Student: A tyrosine stands among basic and hydrophobic side chains at a helical site on this target, a putative transcriptional regulator. Here are the sequences.

Target: MPPKNKDYYTISELAEELDISTRTIRYYEEIGLLSPQRTPGNHRIFTKKDRARLKIILRGKRLGFTLEEIKQILDMYEVSEPEQIRLTLKLADEKLKQIEDRLHDLKILKEELLDLIERLSRRLNELESTKGDSGVRSET

Starting minibinder: MTILEAFREALADYDRAGIPFGELHFFTVASDLIDEVLAAEGEDGDDDDDARIARRRELMDLLFPEFLEYRRRKAQ

In silico complex, binder last:
């Protein structure tokens, strides 16, 4: 679908498009991740470049990077492509190790829950089979 | 519209806007497009995680050479 050749976006338009709150976008401005311009009426106005940068930020968060890590990567991106790539690779390798550790822990947690479910299911069946008989009728 | 056509349209949009299209933009745009393709294909009821991972890689392998060629042309 061809765009309407939109050169500028309001904060509400970006929030709706990207399914985030306007508070989130304002917070990214507050911490220096975004630097939108202001209209004469003092409203934020976002360019296509600002929108592209916001999308990069959101993808980085999806991958589990912190906002500080994303800021470091983006600041380096403006200075040196090789150095930005080196930084991104270093941070990505650290994140991968964290993910691998989390996967191991989650596998163990899954097995603990399966064991708990099995034991409680057996106990419930025992209670409903024997206590139901005792609680429903008095033996004469 | 194929994923290649959508990607080439994105490149053209960045060119018209004067926005340099680097590796962070590539990864973001490509991942968004691939997410859309995988969501549509997942509606067929295929829940094989290995197949979805392989499909994502296949689509990335399709788009990355286009990005490299674009960068090559822009460096000239």
């Amino acid at each position: 679908m061809p765009p309407k050749n939109k050169d500028y976006y309001t904060i509400s338009e970006l929030a709706e498009e990207l399914d985030i709150s306007t508070r989130t976008i304002r917070y990214y401005e507050e911490i220096g991740l975004l630097s939108p311009q202001r209209t004469p009426g003092n409203h934020r106005i976002f360019t296509k470049k600002d929108r592209a940068r916001l999308k990069i930020i959101l993808r980085g968060k999806r991958l589990g990077f912190t906002l500080e890590e994303i800021k470091q990567i983006l600041d380096m991106y403006e200075v040196s492509e090789p150095e930005q790539i080196r930084l991104t690779l270093k941070l990505a390798d650290e994140k991968l190790k964290q993910i691998e550790d989390r996967l191991h822990d989650l596998k163990i947690l899954k097995e603990e829950l399966l064991d708990l479910i099995e034991r409680l299911s057996r106990r419930l069946n025992e209670l409903e089979s024997t206590k139901g008989d005792s609680g429903v009728r008095s033996e004469t | 519209m194929t994923i290649l056509e959508a990607f080439r349209e994105a490149l053209a949009d960045y060119d018209r806007a004067g926005i340099p299209f680097g590796e962070l933009h590539f990864f973001t745009v490509a991942s968004d497009l691939i997410d859309e393709v995988l969501a549509a294909e997942g509606e067929d009821g295929d829940d094989d995680d290995d197949a979805r991972i392989a499909r994502r890689r296949e689509l990335m392998d399709l788009l990355f050479p286009e990005f490299l060629e674009y960068r090559r042309r822009k460096a000239q």

How do they meet?

Tutor: The binder's second helix supplies most contacts, facing that tyrosine, Y77, along with the target's I56, K55 and R59. Its first helix and the following loop rest on target K48, K49 and A52, while its third helix reaches target E81. All structures and changes in binding here are computational predictions, not experimental observations.

Student: What happens with E to Q at position 23 and D to N at position 32?

Tutor: The design ranks far lower than the start, with no reliable pose. Binder E23 lies near the like-charged target E81, so neutralizing it seems harmless. Binder D32, however, forms salt bridges with target K55 and R59, which an uncharged asparagine cannot keep. That is the likelier cost.

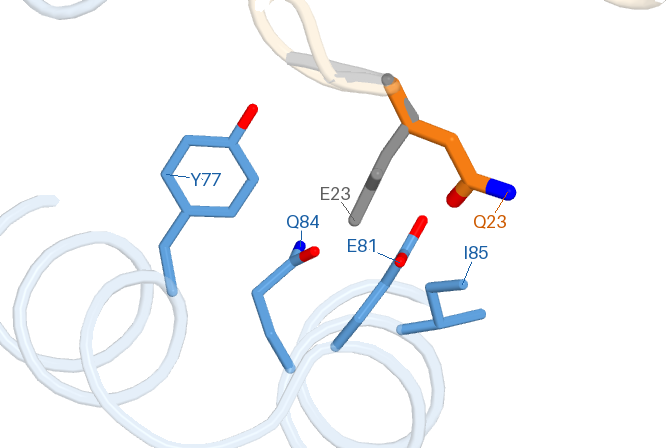
E to Q at position 23, overlaid on the earlier pose near target Y77, E81, Q84 and I85, with the old side chain gray, the new orange and target residues blue. Throughout, dashed lines are the polar contacts of just the one model drawn; the text goes by what most predictions agree on, which may be fewer bonds.

Student: And A to V at position 17 with H to K at position 25?

Tutor: The predicted effect is strongly negative, and the placement becomes uncertain. Binder A17 rests against target K48, while binder H25 packs on target I56 and Y77 and hydrogen bonds to the tyrosine. A flexible, charged lysine may replace that ring poorly, though valine's bulk could also matter.

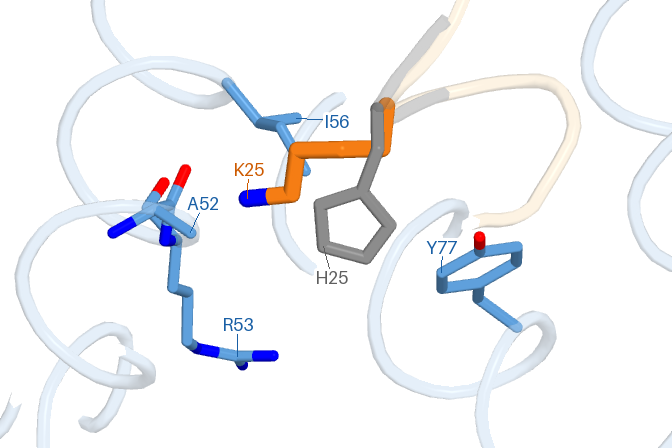
H to K at position 25, overlaid on the earlier pose near target A52, I56 and Y77.

Student: How about L to D at position 24 and H to F at position 25?

Tutor: This pair ranks far worse and yields no dependable complex. Binder L24 nestles among target I56, I73, Y77 and Q84, a largely hydrophobic setting where burying a carboxylate should be costly. Phenylalanine keeps a ring at 25 but cannot make histidine's hydrogen bond.

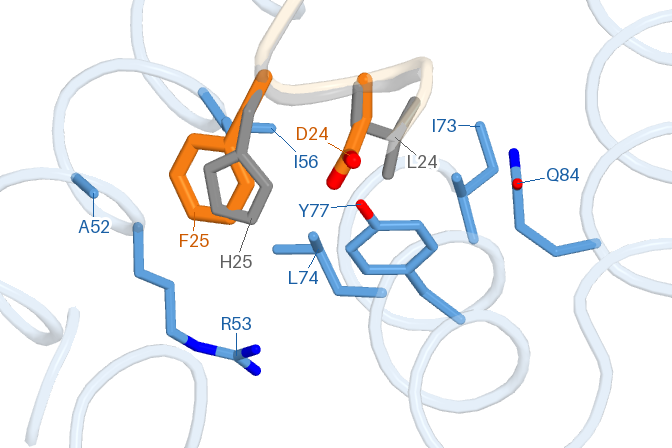
L to D at position 24 and H to F at position 25, overlaid on the earlier pose near target I56, I73 and Y77.

Student: What of L to T at position 24 with D to E at position 35?

Tutor: The calculation strongly disfavors it, leaving the pose unsettled. Threonine is shorter and more polar than leucine and probably underfills the pocket. Glutamate keeps the charge that binder D35 uses to pair with target R59, so it seems the milder mutation.

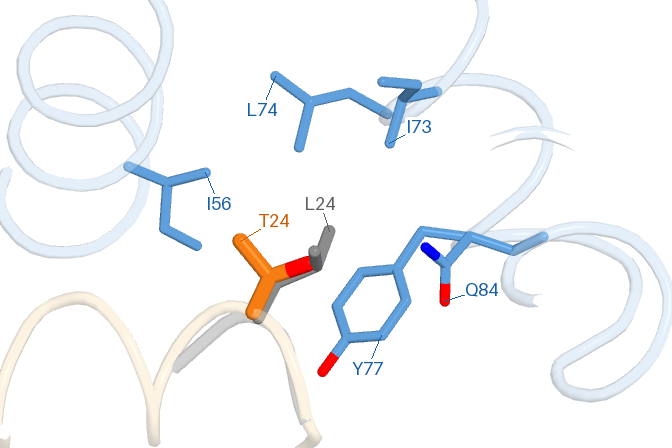
L to T at position 24, overlaid on the earlier pose near target I56, I73 and Y77.

Student: Suppose we take I to V at position 19 and L to R at position 24?

Tutor: That ranks far lower, without a trustworthy pose. Valine trims the binder's loop residue lying against target K48 and K49. Arginine brings a long, charged side chain into leucine's pocket, plausibly the greater disturbance.

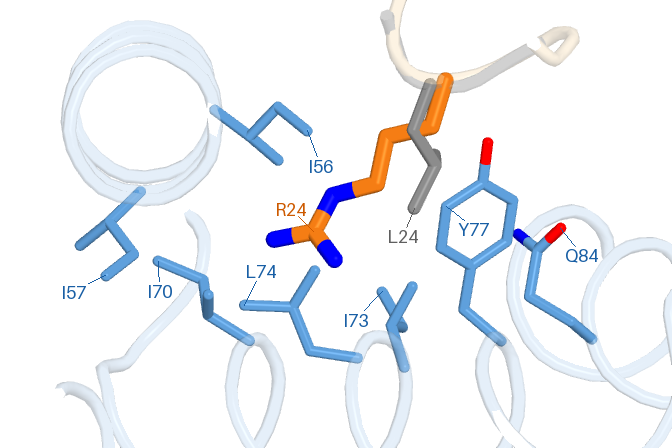
L to R at position 24, overlaid on the earlier pose near target I56, I73, L74 and Y77.

Student: And E to D at position 23 alongside L to R at position 24?

Tutor: It also ranks far worse, and cannot be placed with confidence. Aspartate retains the negative charge near target E81. Both designs with binder R24 fare badly despite different accompanying mutations, which casts suspicion on the arginine.

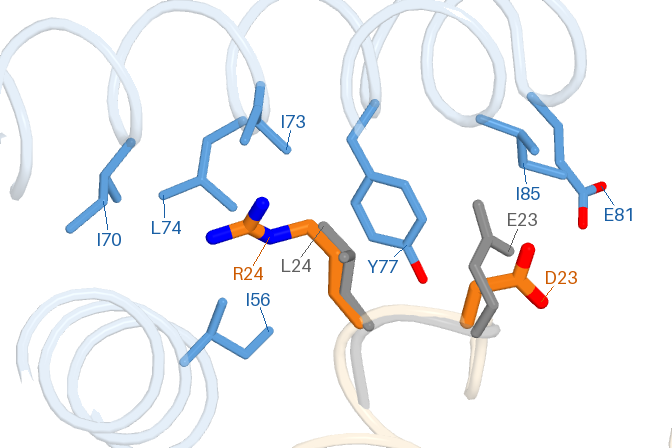
E to D at position 23 and L to R at position 24, overlaid on the earlier pose near target I56, Y77 and E81.

Student: What does E to D at position 23 do with D to N at position 32?

Tutor: The predicted effect is heavily negative, with no settled binding mode. Whether binder position 23 is neutral or acidic, designs with N32 fall away. I infer that the salt bridges to target K55 and R59 matter here.

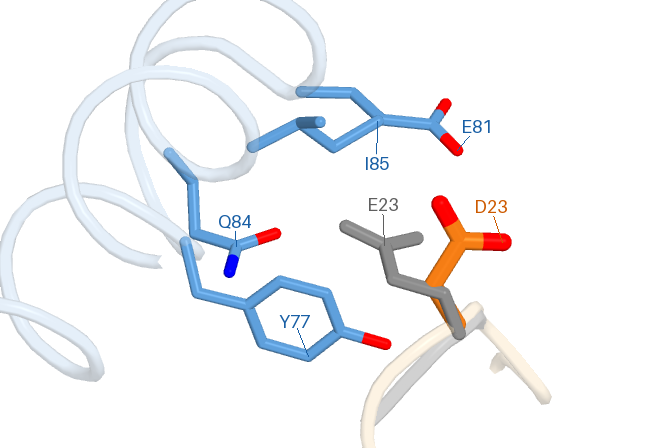
E to D at position 23, overlaid on the earlier pose near target E81 and I85.

Student: How do I to Q at position 19 and L to Y at position 24 fare?

Tutor: They are strongly disfavored, and the pose is unreliable. Glutamine puts a polar group where binder I19 packs against the target's lysines. Tyrosine offers hydrophobic surface at 24, but its broad ring may not fit where leucine does.

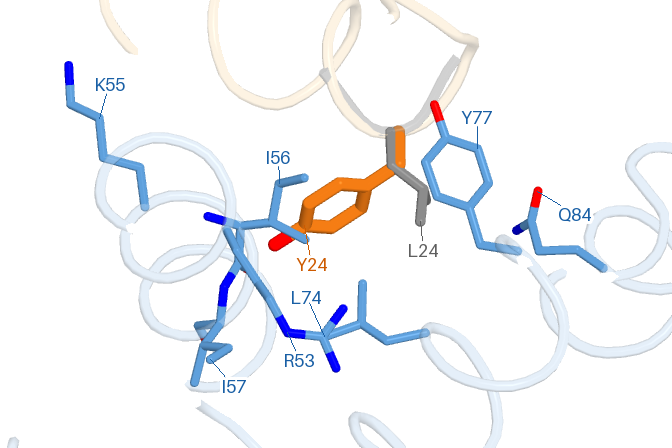
L to Y at position 24, overlaid on the earlier pose near target I56, L74 and Y77.

Student: What about E to M at position 23 and F to W at position 27?

Tutor: This design ranks higher and becomes the best design so far, so both mutations carry forward. Binder M23 only grazes target E81, with no like charge. Binder F27 packs on target R59 and L63, whereas W27 just brushes L63. Binder P20 now meets target Y77, but binder G22 loses its backbone hydrogen bond to that tyrosine, binder L24 loses contact with target I73 and Y77, and binder R56 approaches the like-charged target R59. Relief of repulsion at 23 may explain the gain, though neither mutation is isolated.

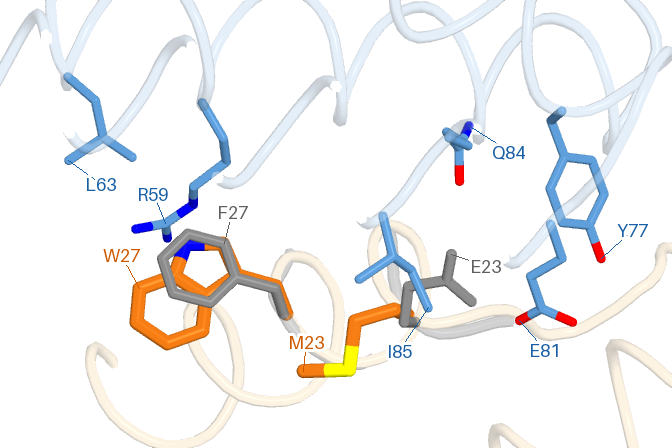
E to M at position 23 and F to W at position 27, with target R59, L63 and E81.

Student: From there, D to Q at position 32 and E to L at position 36?

Tutor: The result ranks far lower than the best design so far and lacks a credible pose. Binder E36 has no steady target contact, so losing D32's charge opposite target K55 and R59 is the more direct explanation.

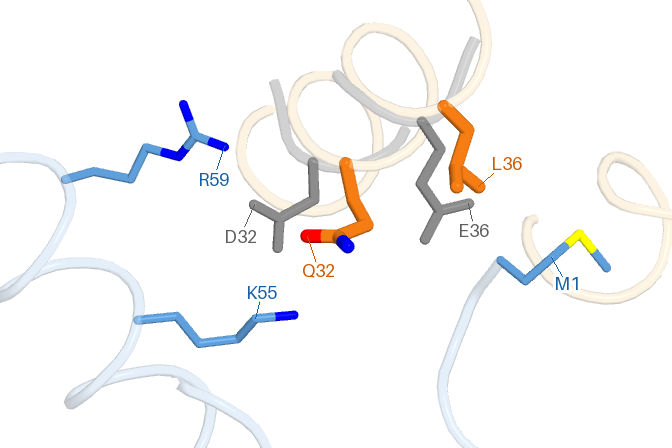
D to Q at position 32 and E to L at position 36, overlaid on the earlier pose near target K55 and R59.

Student: And W to F at position 27 with S to G at position 31?

Tutor: The ranking is essentially unchanged, so neither is kept. Binder F27 and G31 only skim target R59, which S31 packs against. Elsewhere, binder L24 and T28 gain contact with target I73 and I56 respectively, and binder D35 pairs with target R62. Gains and losses may cancel, but tryptophan does not appear essential.

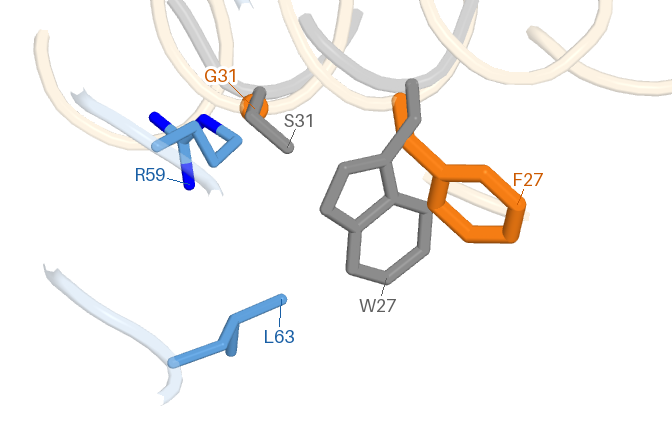
W to F at position 27 and S to G at position 31, with target R59 and L63.

Student: What follows from I to V at position 19 and D to Q at position 32?

Tutor: The design ranks far worse. Binder V19 preserves the packing on target K48 and K49, while binder Q32 makes only glancing contact with target K55 and R59. The missing salt bridges are therefore the likelier cause.

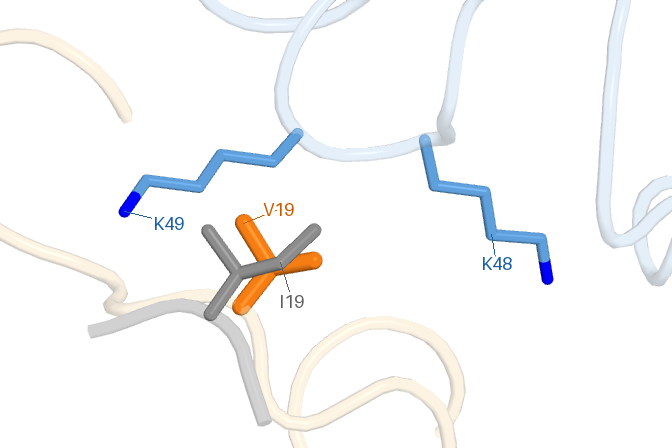
I to V at position 19, with target K48 and K49.

Student: How about L to F at position 33 and R to Y at position 71?

Tutor: The predicted effect is negative. Neither residue at binder position 33 steadily touches the target. Binder R71 forms a salt bridge with target E81, which tyrosine hardly reaches. A new backbone hydrogen bond from binder M23 to target E81 apparently does not compensate.

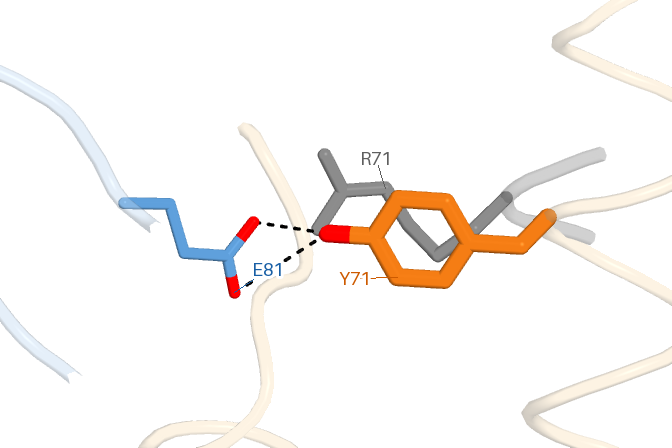
R to Y at position 71, with target E81.

Student: Then Y to F at position 14 with T to P at position 28?

Tutor: That is strongly disfavored, with no convincing pose. Phenylalanine retains the ring that binder Y14 lays on target A52. Proline, replacing binder T28 against target K55, lacks a backbone amide hydrogen and may distort the main contact helix.

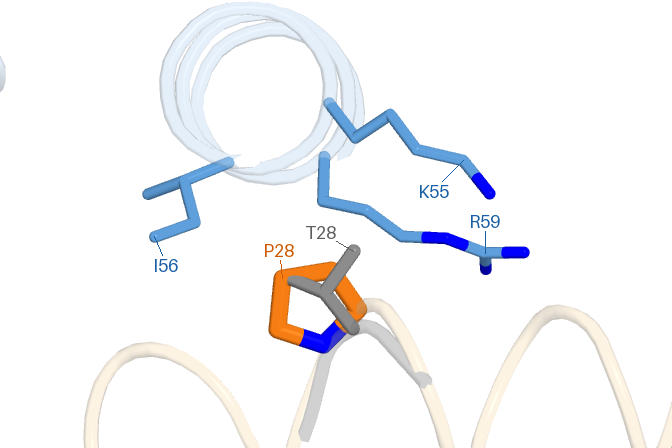
T to P at position 28, overlaid on the earlier pose near target K55, I56 and R59.

Student: And E to Q at position 36 with R to Y at position 71?

Tutor: It ranks lower. Binder position 36 stays without steady contact, and binder T28 shifts from target K55 to I56. Again the salt bridge to target E81 disappears and binder M23 gains the backbone hydrogen bond. The repeated pattern suggests that arginine's charge is useful at 71.

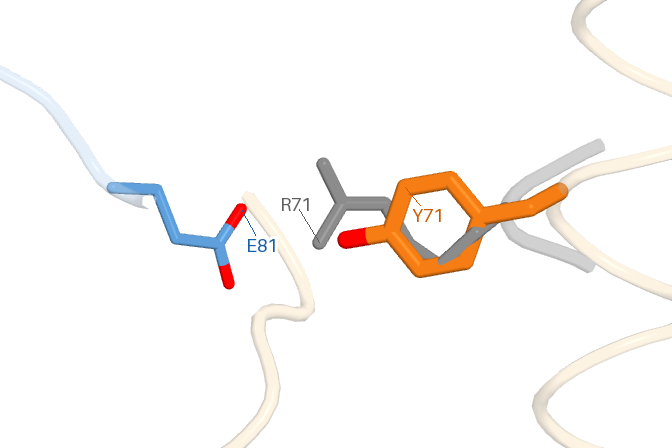
R to Y at position 71, with target E81.

Student: What about D to G at position 32 and E to Y at position 36?

Tutor: This ranks far worse, and its placement is doubtful. Glycine removes the carboxylate facing target K55 and R59 and may loosen the helix. Binder position 36 has no steady contact to lose.

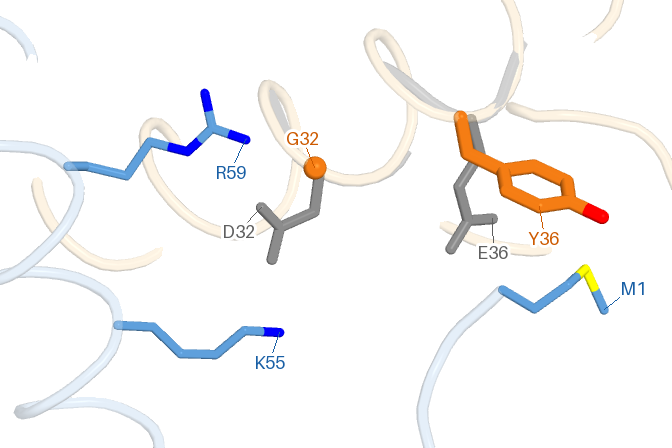
D to G at position 32 and E to Y at position 36, overlaid on the earlier pose near target K55 and R59.

Student: How do D to E at position 13 and W to D at position 27 turn out?

Tutor: The calculation favors them, and both carry forward in the best design so far. Binder position 13 has no steady target contact either way. Where W27 just brushes target L63, binder D27 packs on target R59 and forms a salt bridge with it, as binder D32 and D35 give up theirs to that arginine. Binder G22 regains its hydrogen bond to target Y77, binder L24 returns to target I73 and Y77, and binder P20 leaves the tyrosine. The new charge pair and restored packing probably explain the gain, though E13 could contribute.

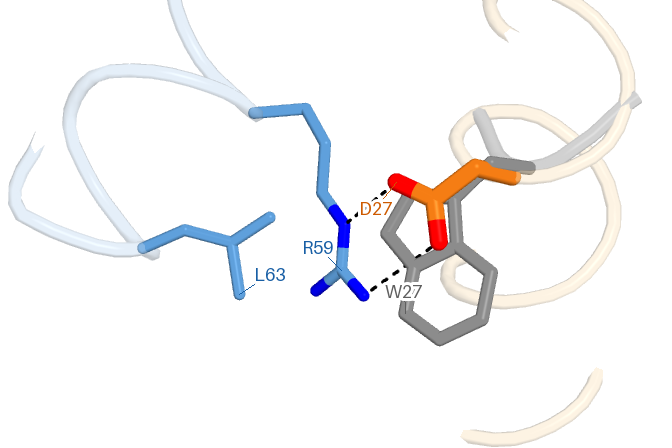
W to D at position 27, with target R59 and L63.

Student: From that design, E to A at position 43 and R to Q at position 52?

Tutor: The predicted effect is negative. Neither binder position has steady target contact before or after, so the contacts do not explain it.

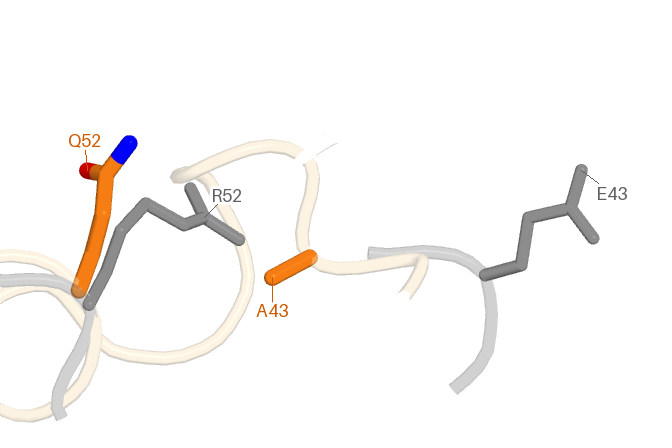
E to A at position 43 and R to Q at position 52, with the old binder overlaid on the new pose and no target residue near enough to draw.

Student: And D to F at position 27 with R to W at position 71?

Tutor: The design ranks far lower. Binder F27 packs on target R59 and L63 without a salt bridge, and binder W71 scarcely meets target E81. Binder G22 and L24 lose their hold on target Y77, and L24 also leaves target I73. Binder D32 pairs with target R59 again, binder P20 touches target Y77 and binder M23 hydrogen bonds to target E81, but these apparently cannot offset the losses.

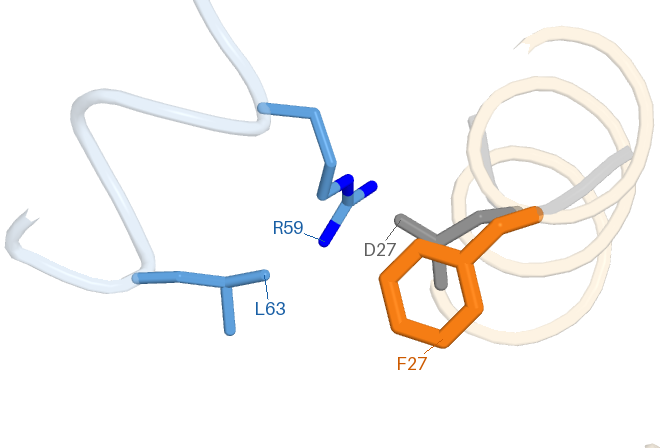
D to F at position 27, with target R59 and L63.

Student: Which design is best overall?

Tutor: The one carrying D to E at position 13, E to M at position 23 and F to D at position 27. It ranks far higher than the start, with a confidently predicted interface.

Its sequence is: MTILEAFREALAEYDRAGIPFGMLHFDTVASDLIDEVLAAEGEDGDDDDDARIARRRELMDLLFPEFLEYRRRKAQ

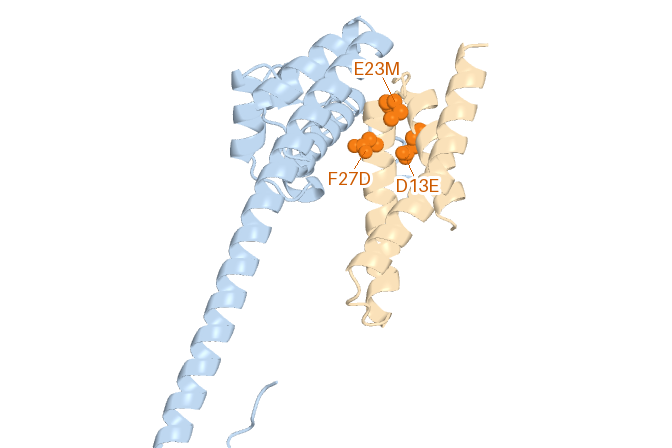
The whole final complex, with the target pale blue, the binder pale orange and side chains that differ from the start as orange spheres.

Student: So what does this target want from a binder?

Tutor: The predictions favor a snug hydrophobic center flanked by complementary charges. At the center, binder L24 fits among target I56, I73, Y77 and Q84, while binder H25 and the G22 backbone hydrogen bond to the tyrosine. Binder Y14, A17 and I19 add packing around target K48, K49 and A52.

Target R59 suits an aspartate at binder position 27, supported by T28 and a hydrogen bond from S31. Binder D35 pairs with target R62. Target E81 suits an arginine at 71 and probably an uncharged residue at 23. Every design replacing binder D32 ranks far worse, although that residue has no steady contact in the final complex.

The predictions argue against charged, small polar or bulky aromatic residues at 24, proline at 28, and trading salt bridges for aromatic rings. Since the mutations come in pairs, each single-position preference remains an inference.